Designing a nanobody against yeast sister chromatid cohesion protein 1

The target, from Saccharomyces cerevisiae sister chromatid cohesion protein 1: MASKAIVQMAKILRKELSEEKEVIFTDVLKSQANTEPENITKREASRGFFDILSLATEGCIGLSQTEAFGNIKIDAKPALFERFI

The starting binder, a nanobody (VHH): QVQLQESGGGLVQAGGSLRLSCAASGISIRPYPVAWYRQTPGKQRERIAIINTDGDTDYVDSVKGRFTISRDDAKNTMYLQMNSLIPEDTAVYYCNLARLLRGGLDVFWGRGTQVTVSS

Here is the predicted structure of the unmutated complex.
Amino acid sequence: MASKAIVQMAKILRKELSEEKEVIFTDVLKSQANTEPENITKREASRGFFDILSLATEGCIGLSQTEAFGNIKIDAKPALFERFI
Amino acid sequence: QVQLQESGGGLVQAGGSLRLSCAASGISIRPYPVAWYRQTPGKQRERIAIINTDGDTDYVDSVKGRFTISRDDAKNTMYLQMNSLIPEDTAVYYCNLARLLRGGLDVFWGRGTQVTVSS
């Protein structure tokens, strides 16, 4: 059974990726936390990172880094709109 | 070539414990998050535990407090300590390594080890 956090991340990404071809992970964190960027805790960022790794591992999204240690770009794959509803 | 190899699975009575190991070769685990997944027949694999490079962890609710993921980067090995086992924990357990590159995500899987918990 998928965790509530992974299901919630999939929901957020479905909304954001319906309007943009790709999004930046840190912008997704800001949207998820509903707070100023500087108020996102290390724990919250780590949790979100684990969630997008799971979604990518299951083929729901694509991930890439813009540069070494840079931000993470997220794009949708068809399974995002079929799984973790 | 990258290989992940699980060991430590087997048959155990409910309430018992097992420790799974996953040895990596052809890649260092140190720079990457590593995870344990499990799969029962007819169901999709689920991530049950993950550990990042800094030691931060997360677990699904069904295993919190009972399972502990750890890593030993010097031995290139990750572990899953499984305590207070219940029959619902019966599954094939897979170790997993995700390597994020500029070109995308590389995902590596072990071959799996069976864990069977009898009542």

Residues are numbered sequentially along each chain, without an antibody numbering scheme. Every structure here is computed, and every effect on binding is judged from those models rather than measured.

The site centres on a helical stretch of the target, from Lys42 to Thr57. Its Lys42, Arg43 and Arg47 meet aspartates in the binder's CDR2, while its Phe49, Phe50 and Leu53 offer a hydrophobic surface to CDR1 and CDR2. CDR3 reaches toward target Leu63 and Ile72. Each trial edits the best design so far, the incumbent, and is compared with it.

1. Is the D58W variant likely to gain or lose affinity for the target? It is likely to lose a great deal. Binder Asp58, in CDR2, lies against target Arg47 and Phe50 and forms a salt bridge with that arginine. With tryptophan, the model finds no convincing way to dock the binder. A large, uncharged ring probably fits poorly where a short acid pairs with a base. The starting design remains the incumbent.

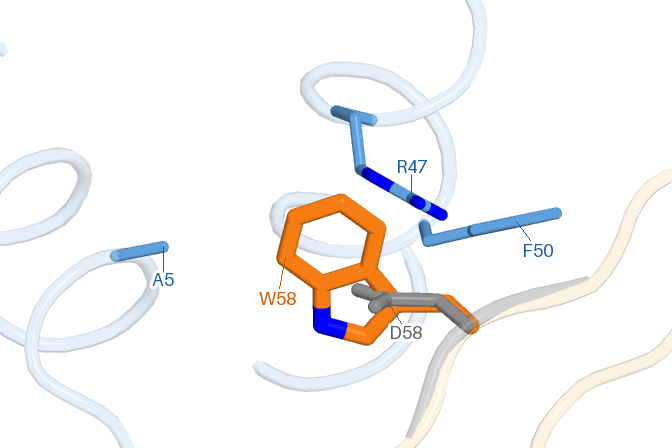
D58W overlaid on the earlier pose near target Ala5, Arg47 and Phe50, with the old side chain gray, the new one orange and target residues blue. Here and below, any dashes link polar atoms that lie close in one sampled model; the text goes by what most predictions agree on, which may be fewer bonds.

2. What happens to binding in the L100N variant? It likely drops sharply. Binder Leu100, in CDR3, rests against target Leu63, Ser64, Gln65 and Ile72, whereas the asparagine variant has no reliable pose. Asparagine is close to leucine in size but polar, which suggests that this patch needs a hydrophobic partner. Leucine stays.

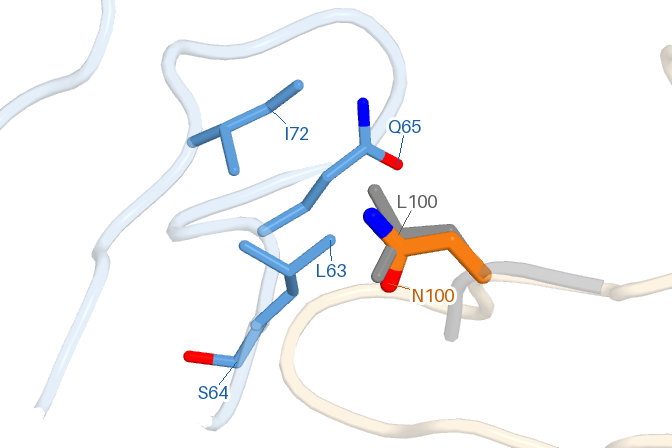
L100N overlaid on the earlier pose, with target Leu63, Ser64, Gln65 and Ile72.

3. What does I50V mean for target engagement? Probably weaker engagement. Position 50 of the binder, in CDR2, touches target Phe50 as either isoleucine or valine. Binder Arg47 loses its packing on that ring, although it gains a salt bridge to target Asp51, and binder Asn52 gains a hydrogen bond to target Ser46. Valine is one carbon smaller, so looser hydrophobic cover of the ring may outweigh these polar gains. The edit is dropped.

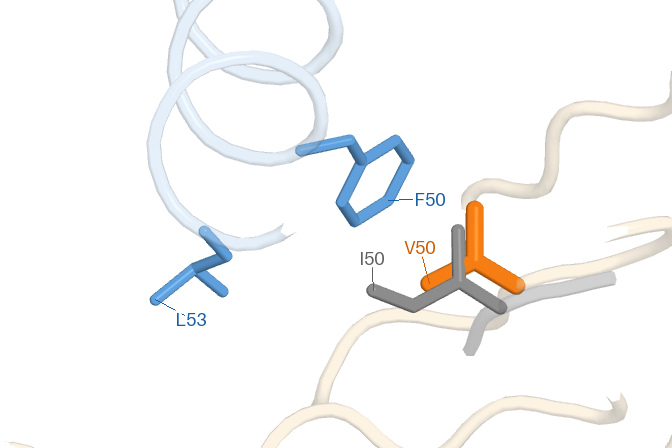
I50V beside target Phe50 and Leu53.

4. Does L100S strengthen, weaken or preserve binding? It weakens it greatly, by this estimate. The binder's leucine contacts around target Leu63 and Ile72 give way to a complex that cannot be placed with confidence. Serine is both small and polar, and together with asparagine it points to a need for nonpolar bulk here. The incumbent stands.

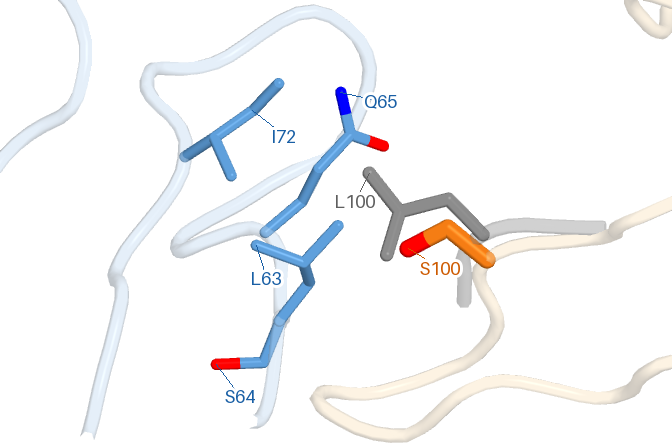
L100S overlaid on the earlier pose, with target Leu63, Ser64, Gln65 and Ile72.

5. Should we expect G104N to gain or lose affinity? We should expect a large loss. Binder Gly104, in CDR3, only grazes target Leu63 and Ser64, yet asparagine leaves no dependable pose. So light a contact does not explain the result. Glycine can adopt backbone angles that are difficult for other residues, and the loop may rely on that freedom or on the absence of a side chain. Glycine is retained.

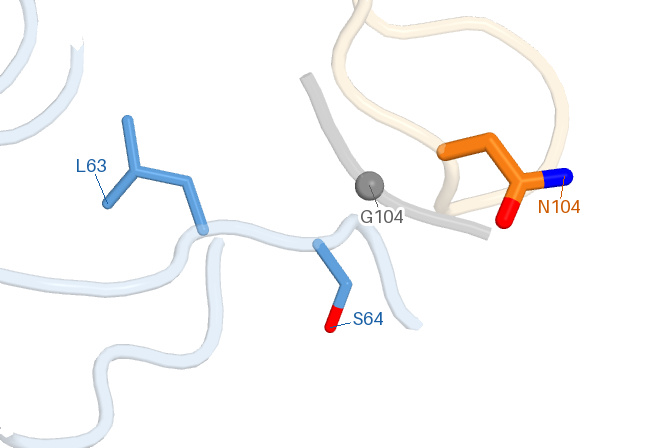
G104N overlaid on the earlier pose, near target Leu63 and Ser64.

6. What becomes of binding with D58E? It likely falls steeply. Glutamate keeps the negative charge with which binder Asp58 pairs with target Arg47, but the model can no longer settle on a pose. Charge alone is evidently not enough. Since tryptophan also fares badly, the space beside target Arg47 and Phe50 seems to suit the short reach of aspartate, which stays in place.

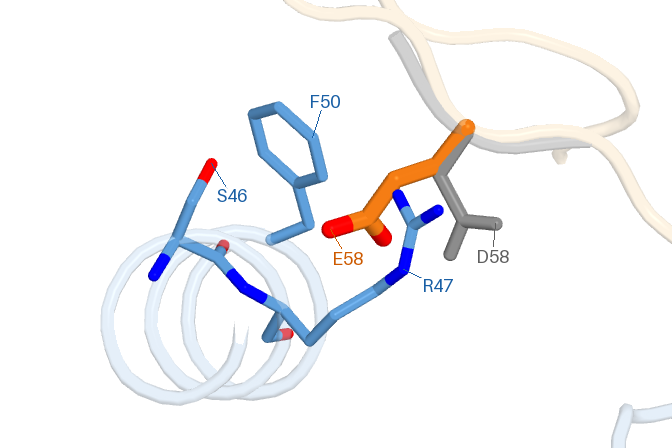
D58E overlaid on the earlier pose, with target Ser46, Arg47 and Phe50.

7. What is the consequence of A98V for engagement? It is probably weaker. Binder Ala98, in CDR3, brushes target Leu53, and valine brushes both that residue and target Thr57. The added carbons bring no substantial packing. The contacts leave the loss unexplained, though a branched side chain might disturb the base of the loop. Alanine is kept.

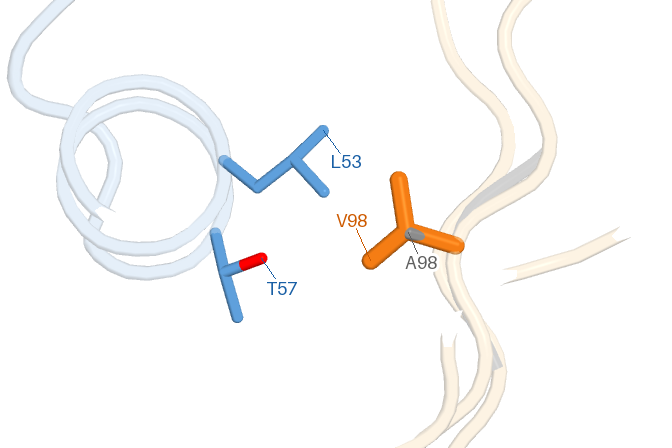
A98V near target Leu53 and Thr57.

8. What is our best estimate for N96Q: stronger, weaker or unchanged binding? Stronger, by this estimate. Binder Asn96, at the start of CDR3, scarcely reaches target Thr57, while glutamine forms a hydrogen bond with it. The extra methylene plausibly brings the amide within range of the threonine. The predicted gain comes even though binder Arg47 loses its hydrogen bond to target Ser54 and binder Val107 loses its packing on target Thr57. This variant becomes the incumbent.

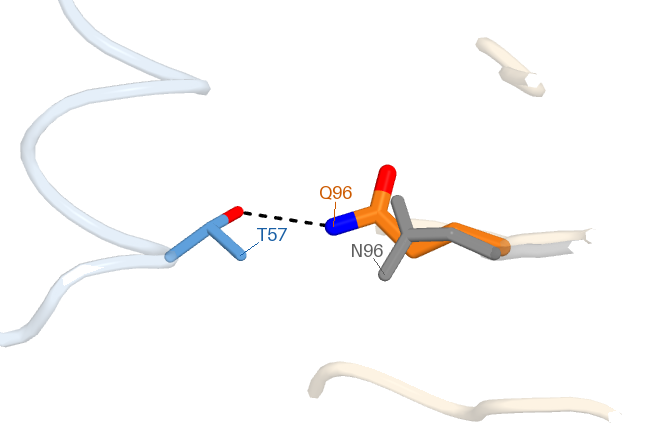
N96Q beside target Thr57.

9. Is L100I likely to gain or lose affinity? Likely neither; affinity probably holds. Like the binder's leucine, isoleucine lies against target Leu63, Ser64 and Gln65, but it exchanges target Ile72 for Leu53. Binder Asn52 also picks up target Phe49, and binder Arg102 makes a backbone-to-backbone hydrogen bond with target Gln65. Set beside asparagine and serine, this suggests that hydrophobic bulk matters more than exact branching. With no clear advantage to the edit, the incumbent keeps leucine.

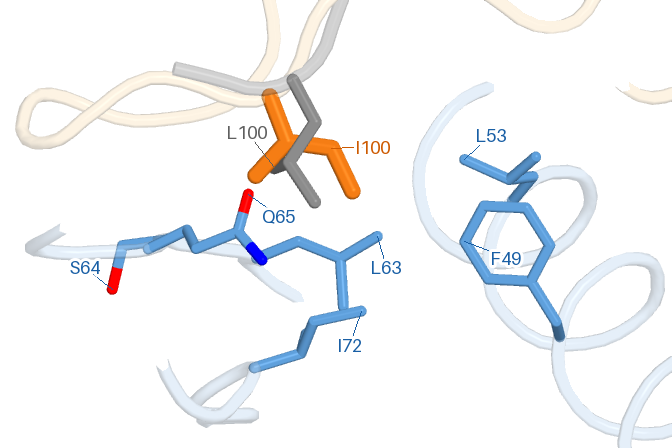
L100I among target Phe49, Leu53, Leu63, Ser64, Gln65 and Ile72.

10. What happens to binding with P33V? It likely goes up. Binder Pro33, in CDR1, sits against target Phe49 and Leu53; valine keeps Leu53 and trades Phe49 for Phe50. In the framework, binder Arg45 now packs against target Glu58 and forms a salt bridge with it, and binder Arg47 regains its hydrogen bond to target Ser54. Against that, binder Asp56 loses its salt bridge to target Arg43, binder Asp58 its packing on target Arg47, and binder Leu100 its contact with target Ser64. Valine may suit the hydrophobic face better, or freeing the backbone from proline's ring may let the binder settle. The new incumbent carries P33V and N96Q.

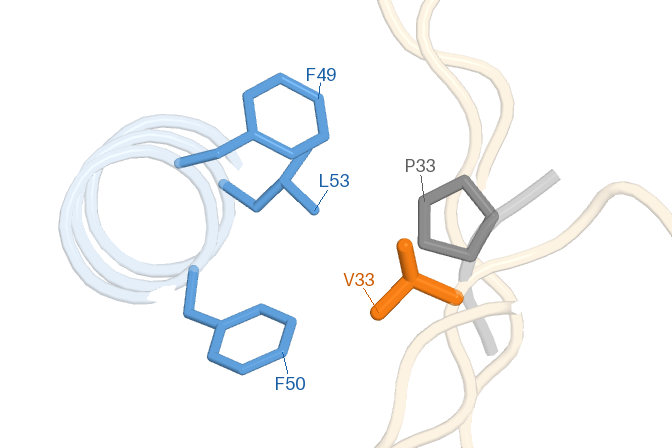
P33V with target Phe49, Phe50 and Leu53.

11. How does I51T affect target engagement? It probably weakens it. Binder residue 51, in CDR2, makes only glancing contact with target Phe50 before and after, but the whole pose shifts. Binder Arg47 gains contacts with target Ser54 and Thr57, while binder Arg45 lets go of target Glu58 and binder Glu46 loses a hydrogen bond to the backbone of target Met1. This isoleucine commonly faces into a nanobody's core, so a polar replacement may act by unsettling the support for CDR2. The edit is not kept.

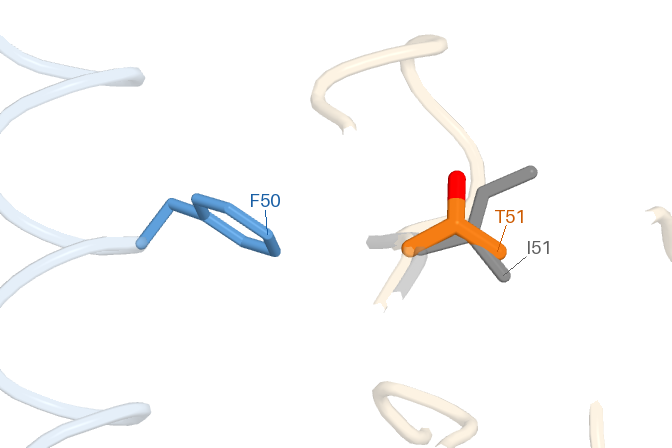
I51T near target Phe50, with the old binder overlaid on the new pose.

12. Would N52D strengthen, weaken or preserve binding? The estimate is that it weakens it. Asparagine and aspartate at this CDR2 position both lie against target Phe50. Binder Asp58 recovers its packing on target Arg47, but hydrogen bonds are lost from binder Asp56 to target Ser46 and from binder Glu46 to the backbone of target Met1. The shape hardly changes, so the likely cost is a negative charge placed against an aromatic ring, in a loop already rich in aspartate. Asparagine remains.

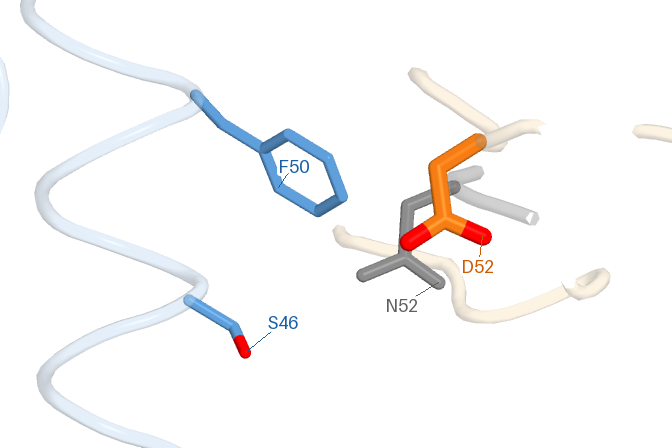
N52D beside target Ser46 and Phe50.

13. Is N52Y more likely to gain affinity or to lose it? It is likely to lose much of it. Binder Asn52 touches target Phe50, but tyrosine lies against target Arg47 instead, and the binder moves. New framework contacts with target Ile6, Thr57 and Glu58 appear, while binder Val33 leaves target Leu53 and binder Arg45 loses its packing and salt bridge with target Glu58. The ring is probably too large for the original fit. With the aspartate result, this argues for a compact, neutral residue, and the incumbent is unchanged.

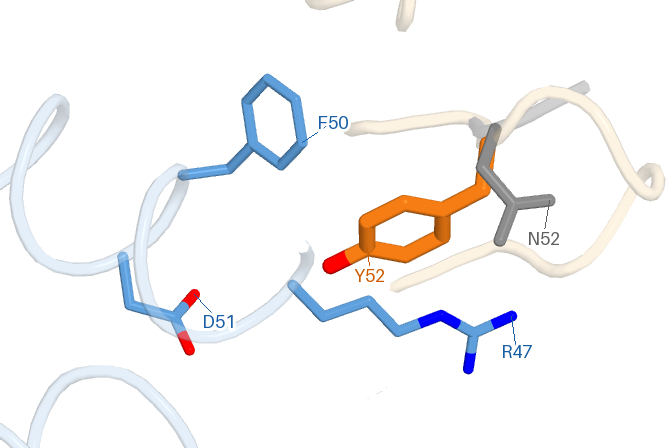
N52Y near target Arg47, Phe50 and Asp51, with the old binder overlaid on the new pose.

14. What happens to binding in the I50E variant? It likely goes down a long way. Binder Ile50 covers part of target Phe50, and with glutamate no credible pose emerges. Burying a carboxylate against that ring would strip it of water with little in return. Both this edit and valine are consistent with a need for a full-sized hydrophobic side chain, so isoleucine stays.

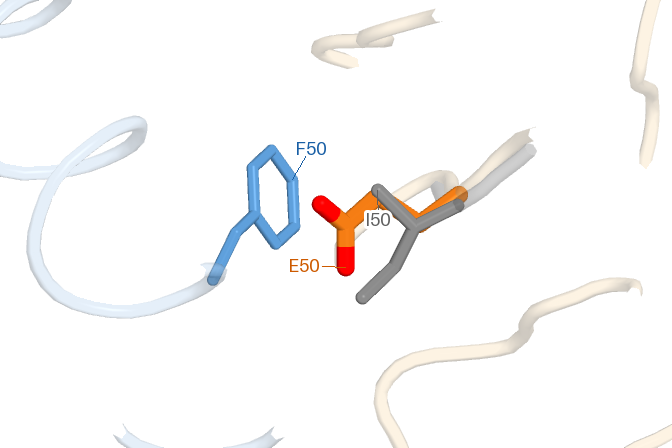
I50E beside target Phe50.

15. What should D56I do to engagement? Probably strengthen it. In the incumbent, binder Asp56 of CDR2 touches and hydrogen-bonds to target Ser46, having already lost its salt bridge. Isoleucine spreads across target Lys42, Arg43, Ser46 and Phe50. Binder Asn52 takes up a hydrogen bond to target Ser46, binder Asp54 packs against target Lys42, and the backbone of binder Thr57 bonds to target Arg47. Lysine and arginine have long hydrocarbon stems, so a nonpolar residue may serve better among them than an unpaired acid. D56I joins the incumbent.

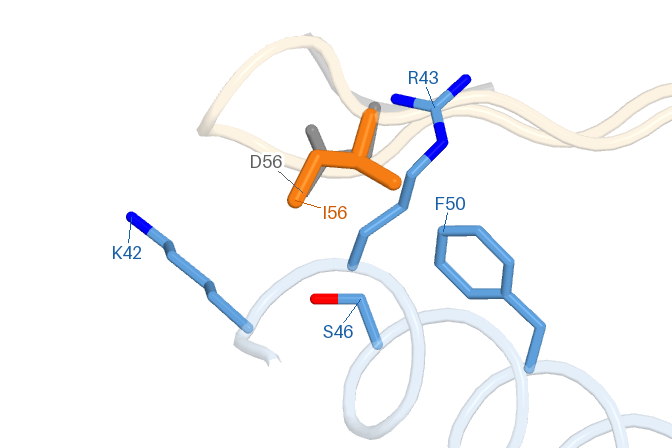
D56I among target Lys42, Arg43, Ser46 and Phe50.

16. Does G104F strengthen, weaken or preserve binding? It weakens it, by this estimate. Binder Gly104 just skims target Leu63, and phenylalanine finds no consistent contact with the target. Binder Arg45 loses its packing on target Glu58, and the backbone of binder Thr57 loses its bond to target Arg47, although a like-charge approach between binder Asp58 and target Asp51 also disappears. As with asparagine, the cost may lie in the shape of the loop. Glycine is kept.

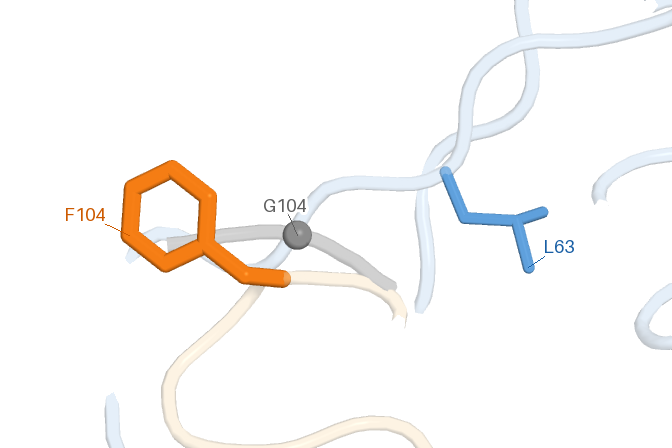
G104F near target Leu63.

The best design overall carries P33V, D56I and N96Q. It is predicted to bind far better than the starting design, and its interface is modelled with confidence.

Its sequence: QVQLQESGGGLVQAGGSLRLSCAASGISIRPYVVAWYRQTPGKQRERIAIINTDGITDYVDSVKGRFTISRDDAKNTMYLQMNSLIPEDTAVYYCQLARLLRGGLDVFWGRGTQVTVSS

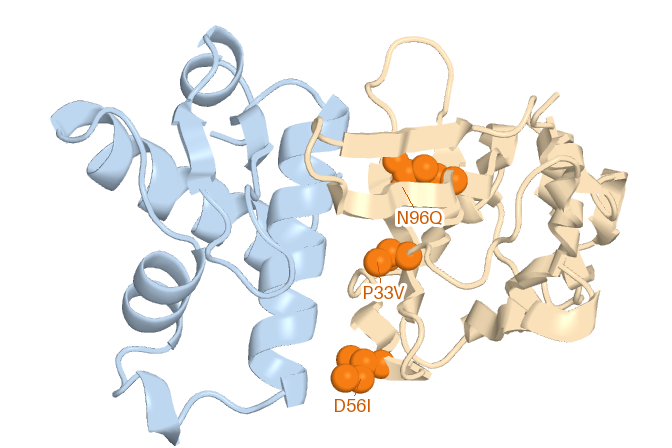
The final complex, with the target pale blue, the binder pale orange and the side chains that differ from the start as orange spheres.

What does this target want from a binder? The predictions favor hydrophobic cover around target Phe50, supplied by binder Val33, Ile50 and Ile56, with a compact, neutral Asn52 alongside. They also favor leucine or isoleucine at binder position 100, against target Leu63 and its neighbours. Polar contacts appear to depend on reach: a short aspartate at binder 58 for target Arg47, and the longer glutamine at binder 96 for target Thr57. The final model also has salt bridges from binder Asp54, Arg45 and Arg47 to target Lys42, Glu58 and Asp51 respectively, though no trial edits those positions.

The predictions disfavor polar residues at binder 100, a smaller or charged residue at 50, an acid or a large ring at 52, and longer side chains at 58. They also favor leaving binder Ile51, Ala98 and Gly104 alone, even though these hardly touch the target.